# Fitting a helical minibinder to a rubrerythrin-domain protein

A tryptophan lies on the helical surface of this target, with phenylalanines and a tyrosine nearby and arginines around them. The target is a rubrerythrin diiron-binding domain-containing protein from candidate division NC10, and the sequence may cover just one domain. The binder is an 87-residue miniprotein that lays two helices across the site. All structures and outcomes here come from computation, with nothing measured at the bench.

Target: MKTQDALSLLIALEERVARVYFHFFRTFRDDRDIARCWWDMARDEYGHVGILKMVRDLVSPEAEAGQIGARLWSLVDVVERCEQEAAAVETLGRALELAIRLESSEMDALGHRIVQSLRSELPEGAARPFVAADAHCQRLVEAAGKIPDLNLRQRLEAMLGGAKGR

Starting binder: MDDKEFEKKQKKLVKLADKFAKDTKKLVKDEKKKKSSLSPKEFAKKNYKKYRKYYKKLNKFSDDFFDEYLDADDDDDDDDDEDDDED

Here is the predicted structure of the unmutated complex.
């Protein structure tokens, strides 16, 4: 797989994830803080899209993605399943579970690795959207704090705390 | 706001990303015409300004759209009788 084709697929995946977060924004719009959380998550995916499009334009047409192709197909499966489940989401807890699944995927790590290979040609801080997992985790922790079910809340916070420790 | 209008706003976010990528491609093309290689540090500095501008536009559009969307939902605020405190 050519690196440009891999980046095009990753761009499409980021846009699909943004649409999932926009769906959650609309679903939970009655709580302004929760709606803001989902909107900001979607906005950050478009920050990723801009960086990936820029990198795609800079990479050599001959560049090969190597084994990235298999990882990208796994990401396609994760995103597709999350999209299908998101259509039926009615609770904040379920939306948070799906968001954690998306954020725990290798998508941001894979995008970050590609961007790092071109770091000398990129603006300072261009990789920050891909390494801003702490910002996304903090938003999700705050949203999880609104979950009334204590067992679910503690489970979600534990999942987010594990990701944050990296 | 209906689904079509919402999708139109989302597509504007995509257009901002497209413009940023196009501006970077133009930067690369223009620097090749100068007959001197652009050092990685010089490219990073020039492209950083374009990235900052892109991200600022992204954030401003996002904040304006969020406010516009929720302001439409705020029309069910009660008309309080705050005018009663004239005395």
């Amino acid at each position: 797989m050519k690196t440009q084709d891999a980046l095009s697929l990753l761009i499409a995946l980021e846009e699909r994830v943004a649409r999932v977060y926009f769906h959650f924004f609309r679903t939970f719009r009655d709580d302004r803080d929760i709606a803001r959380c989902w909107w900001d998550m979607a906005r950050d995916e478009y920050g990723h899209v801009g960086i990936l499009k820029m990198v795609r334009d800079l990479v050599s047409p001959e560049a090969e993605a190597g084994q990235i192709g298999a990882r990208l197909w796994s990401l396609v499966d994760v995103v597709e399943r999350c999209e299908q489940e998101a259509a039926a989401v009615e609770t904040l807890g379920r939306a948070l579970e799906l968001a954690i699944r998306l954020e725990s995927s290798e998508m941001d790590a894979l995008g970050h690795r590609i961007v790092q290979s071109l770091r000398s040609e990129l603006p300072e801080g261009a990789a920050r959207p891909f390494v801003a997992a702490d910002a996304h985790c903090q938003r999700l922790v705050e949203a999880a704090g609104k979950i009334p079910d204590l067992n679910l809340r503690q489970r979600l916070e534990a999942m987010l705390g594990g990701a944050k420790g990296r | 706001m209906d689904d079509k209008e919402f999708e139109k706003k989302q597509k504007k976010l995509v257009k901002l990303a497209d413009k940023f990528a196009k501006d970077t491609k133009k930067l690369v093309k223009d620097e090749k015409k100068k007959k001197s290689s652009l050092s990685p540090k010089e490219f990073a500095k020039k492209n950083y300004k374009k990235y900052r501008k892109y991200y600022k536009k992204l954030n401003k559009f996002s904040d304006d759209f969020f406010d516009e969307y929720l302001d439409a939902d705020d029309d069910d605020d009660d008309d309080d009788d705050e005018d009663d405190d004239e005395d």

The tryptophan is the target's Trp39. Each mutant is made from the best design so far and compared with it.

## Along the second helix

L70Q changes the binder's Leu70, which rests against the target's Arg32. Predicted binding stays about the same. Glutamine keeps the contact, suggesting that this spot tolerates a polar side chain, and the starting design stays.

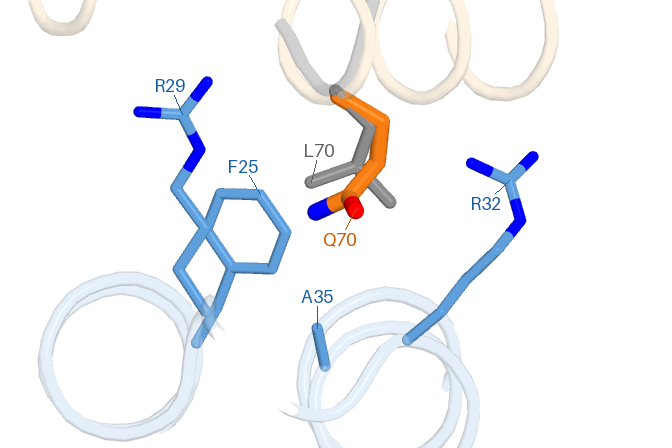
L70Q near the target's Phe25, Arg29 and Arg32, with the old side chain gray, the new one orange and target residues blue. Dashes in these pictures mark polar contacts in a single prediction; the description keeps to bonds found in a majority of the models.

K41L and N47L come together. The binder's Lys41 has no lasting contact with the target, while its Asn47 lies against the target's Pro123. By the model, the mutant is about as likely to bind, and it is not kept. Leu41 stays clear of the target and Leu47 meets the same proline, so the extra hydrophobic surface seems to find little new to cover.

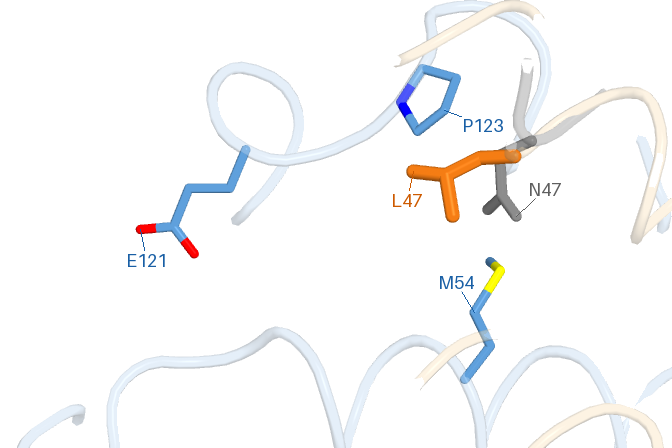
N47L beside the target's Met54, Glu121 and Pro123.

Y51V shrinks a binder tyrosine that leans on the target's Ile51. The mutation is predicted to improve binding and is carried forward. Valine touches both Ile51 and Pro129 of the target, and the binder's Tyr55 now reaches the target's Gly47, though its Thr24 loses the target's Leu58. A compact side chain may let the helix settle more comfortably here.

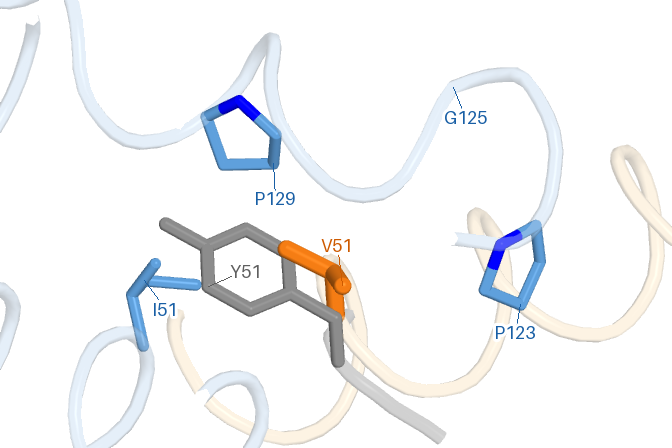
Y51V among the target's Ile51, Pro123, Gly125 and Pro129.

N59T replaces the binder's Asn59, which only grazes the target's Arg43. The model finds this mutant less likely to bind. Threonine grazes Arg43 too, but contacts with the target's Arg26, Tyr46 and Trp39 backbone are lost elsewhere. Its branched side chain may suit the helix poorly, though the local contacts offer no explanation.

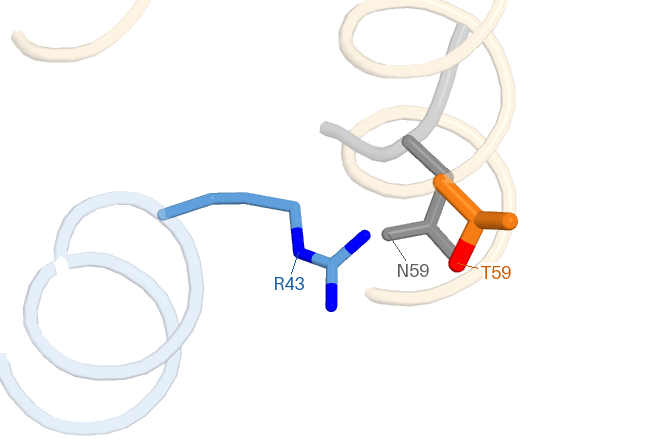
N59T next to the target's Arg43.

## Across the aromatic face and its charged rim

A17K and F43R put positive charges where the binder's Ala17 touches the target's Val49 and its Phe43 touches the target's Pro123. Together they are predicted to impair binding severely. The binder shifts position: Lys17 meets the target's Tyr46, Arg43 of the binder finds no steady partner, and its Phe6 leaves the target's Phe22 and Trp39. Long charged side chains probably fit one or both nonpolar spots badly, but the blame cannot be divided.

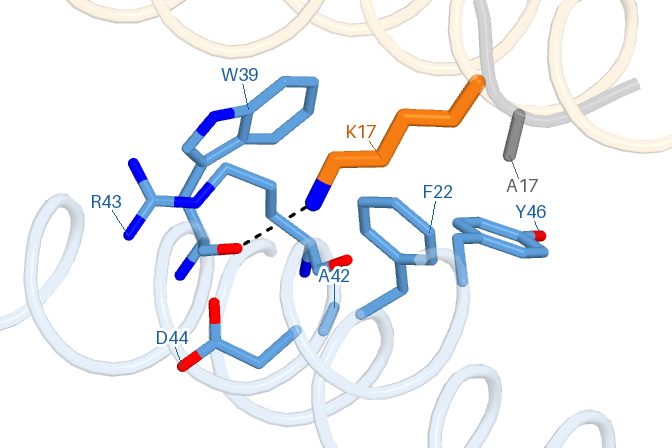
A17K with the target's Phe22, Trp39 and Tyr46, showing the old binder laid onto the new pose.

D63W alters the binder's Asp63, which forms a salt bridge with the target's Arg36. Binding becomes less likely, by the model. Tryptophan lies against the arginine, but that apparently does not repay the lost charge pairing.

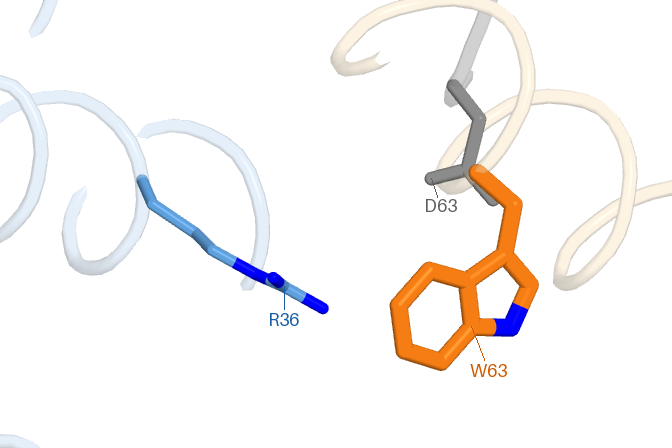
D63W facing the target's Arg36.

Q10M swaps the binder's Gln10, a neighbor of the target's Phe22, for methionine. This is predicted to impair binding. Met10 keeps Phe22 and adds Trp39, and new hydrogen bonds appear elsewhere, so the contacts do not account for the decline.

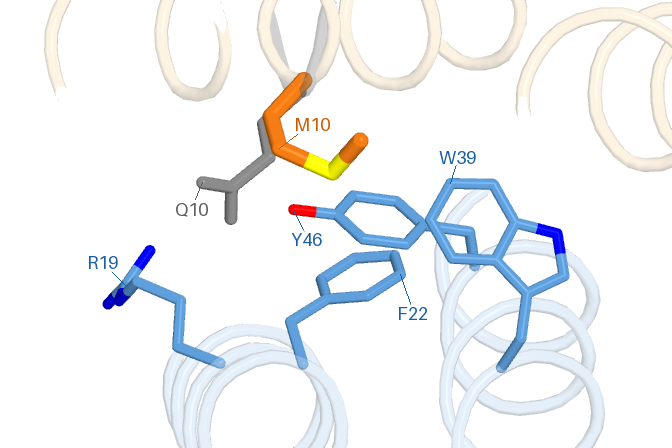
Q10M among the target's Arg19, Phe22, Trp39 and Tyr46.

Y54A removes a binder tyrosine that covers the target's Gly47 and Gly50 and hydrogen-bonds to the backbone of its Tyr46. The mutant is far less likely to bind, by the model, which can no longer place the binder with confidence. Glycines leave a shallow hollow on a helix and expose its backbone. Tyrosine can fill the hollow and bond to that backbone, and alanine's inability to do either probably explains the loss.

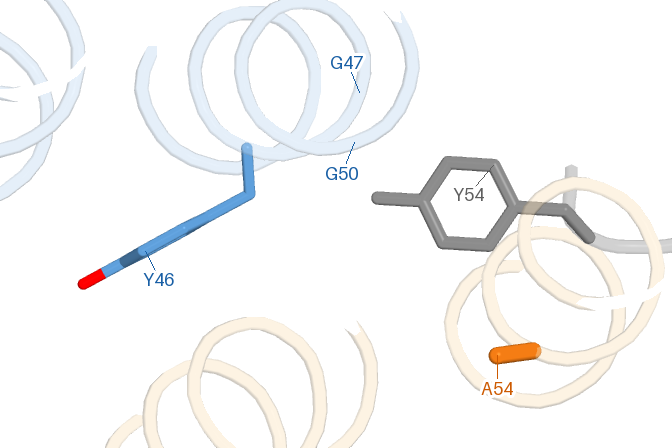
Y54A over the target's Tyr46, Gly47 and Gly50.

D3L takes away the binder's Asp3, the salt-bridge partner of the target's Arg26. Predicted binding weakens. Leucine makes no lasting contact, so it seems to give up an attraction and offer nothing in return.

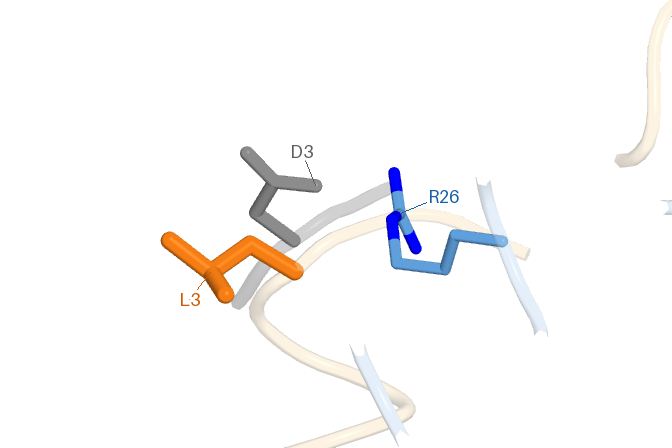
D3L near the target's Arg26.

## Beside Trp39

D3E lengthens that same acid, and S62M accompanies it. The binder's Ser62 hydrogen-bonds to the target's Trp39 and touches its Arg43. The pair is predicted to improve binding, and both mutations join Y51V in the best design so far. Met62 lies against the target's Phe22, Trp39 and Arg43 and keeps a backbone hydrogen bond to Trp39, while Glu3 only brushes Arg26. A flexible, nonpolar side chain filling space between aromatic rings is a plausible reason, although neither mutation is tested alone.

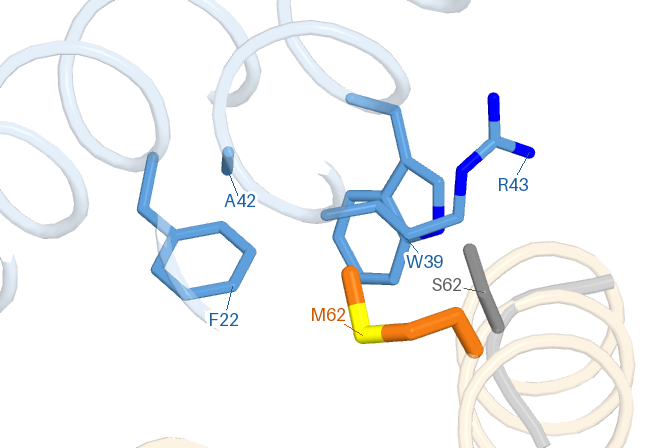
S62M among the target's Phe22, Trp39, Ala42 and Arg43.

M62E puts an acid in place of that methionine and its contacts with the target's Phe22, Trp39 and Arg43. The model sees a large drop in the likelihood of binding. Glutamate forms a salt bridge with Arg43 and a hydrogen bond with Trp39, but it loses Phe22 and comes close to the target's negatively charged Asp40. Repulsion and the cost of burying a charge likely outweigh the new bonds.

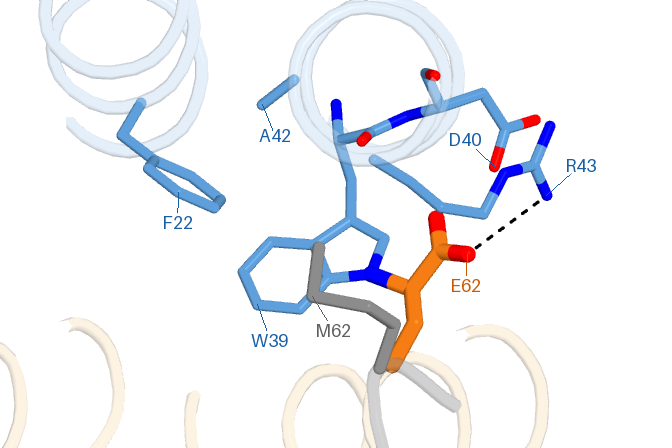
M62E with the target's Phe22, Trp39, Asp40 and Arg43.

## The first helix against Lys53 and Met54

A21N and T24Y enlarge two binder residues: Ala21, which touches the target's Lys53 and Met54, and Thr24, which touches Met54. They are predicted to impair binding sharply. Asn21 hydrogen-bonds to the target's Asp57 and Met54 backbone, and Tyr24 reaches the target's Leu58. However, the binder's Ala17 and Asp18 no longer lie against Lys53. The added bulk, from either mutation or both, may push the helix out of its close fit.

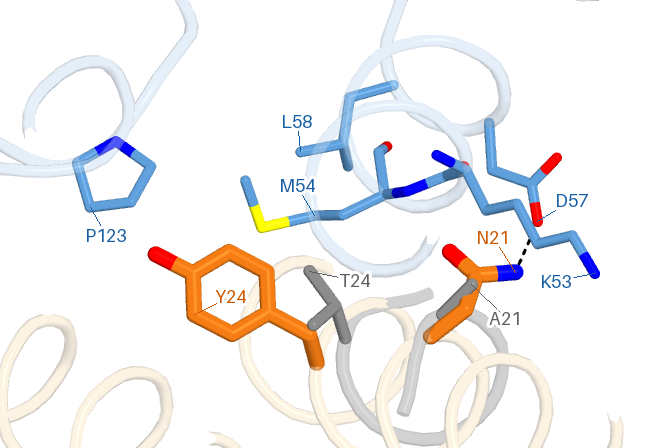
A21N and T24Y along the target's Lys53, Met54, Asp57 and Leu58.

E3F and A21R replace the binder's Glu3, at the fringe of the target's Arg26, and the same Ala21 beside Lys53 and Met54. By the model, this mutant is much less likely to bind. Phe3 hardly meets Arg26. Arg21 gains a salt bridge with the target's Asp57 but sits near its like-charged Arg56, and Ala17 and Asp18 again slip off Lys53. The repeat suggests that position 21 has little room, though both mutants carry a second change.

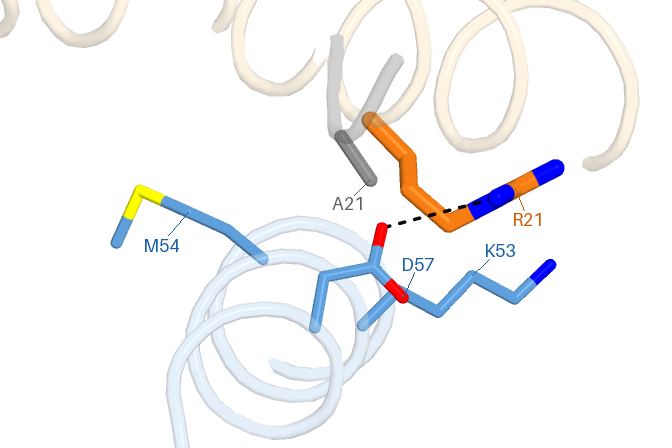
A21R with the target's Lys53, Met54 and Asp57.

## The second helix at Phe25 and Arg128

F66Y adds a hydroxyl to the binder's Phe66, which touches the target's Phe25, Arg32, Arg36 and Trp39. It is predicted to improve binding and becomes part of the best design so far. Tyr66 keeps these neighbors except Arg32. Elsewhere, the binder's Phe65 reaches the target's Phe22, and its Glu3 and Asp73 form salt bridges with the target's Arg26 and Arg29. The hydroxyl has no evident bonding partner, so the gain may come from slightly different seating.

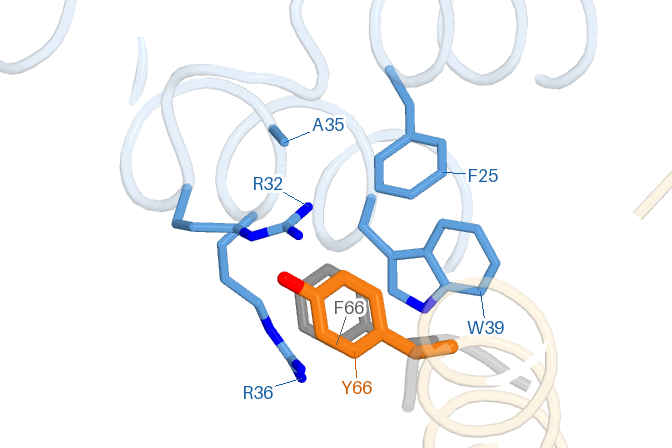
F66Y among the target's Phe25, Arg32, Arg36 and Trp39.

Y48R changes the binder's Tyr48, which by now hydrogen-bonds to the target's Arg128. Predicted binding is essentially unchanged, and the tyrosine stays. The new arginine holds no steady contact, which suggests that the hydrogen bond contributes little.

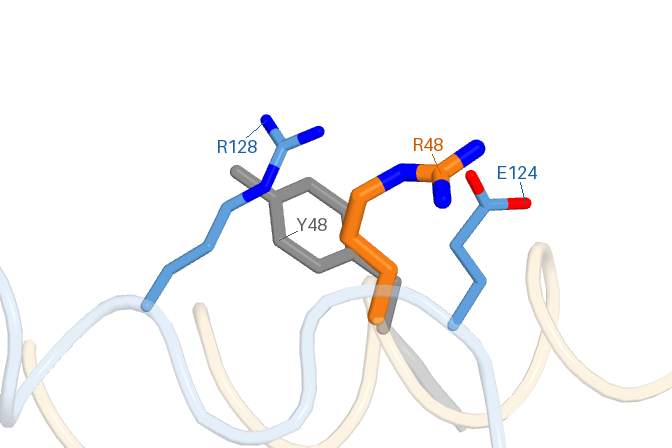
Y48R near the target's Glu124 and Arg128.

Y66F and Y69F strip the hydroxyls from the binder's Tyr66, on the target's Phe25, Arg36 and Trp39, and its Tyr69, on the target's Phe25, Arg26 and Arg29. The mutant is less likely to bind, by the model. Phe66 keeps its neighbors, but Phe69 loses Arg26 and the binder's Phe65 leaves the target's Phe22. This agrees with the earlier preference for tyrosine at 66, while leaving the share of position 69 unknown.

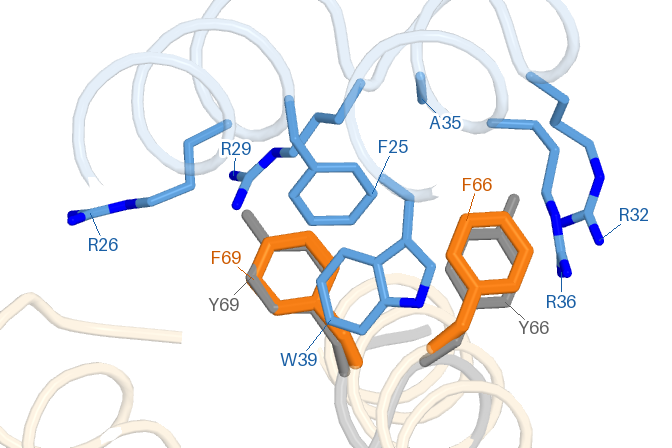
Y66F and Y69F with the target's Phe25, Arg26, Arg29, Arg36 and Trp39.

## What this target wants

The best design overall carries D3E, Y51V, S62M and F66Y. Its interface is modelled with confidence, and it is predicted to be far more likely to bind than the starting design.

Final binder: MDEKEFEKKQKKLVKLADKFAKDTKKLVKDEKKKKSSLSPKEFAKKNYKKVRKYYKKLNKFMDDFYDEYLDADDDDDDDDDEDDDED

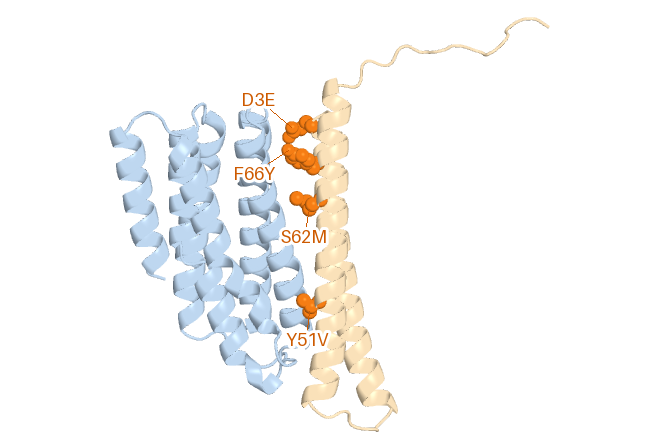
The final complex, with the target pale blue, the binder pale orange and the side chains that differ from the start as orange spheres.

The predictions favor covering the target's Phe22, Phe25 and Trp39 with nonpolar and aromatic side chains: methionine at binder position 62 and tyrosine at 66, alongside Phe6, Phe65 and Tyr69. They strongly favor the binder's Tyr54 over the target's Gly47 and Gly50, and prefer a compact valine at 51. At the rim, acids at binder positions 3 and 63 suit the target's Arg26 and Arg36. Positions 48 and 70 appear more forgiving.

The predictions argue against an acid at binder position 62, hydrophobic replacements for the rim acids, methionine for Gln10 and threonine for Asn59. Less certainly, since the evidence comes from paired mutations, they favor keeping the binder's Ala17 and Ala21 small and its Phe43 nonpolar. On this surface, a new salt bridge or hydrogen bond does not appear to make up for a disturbed fit.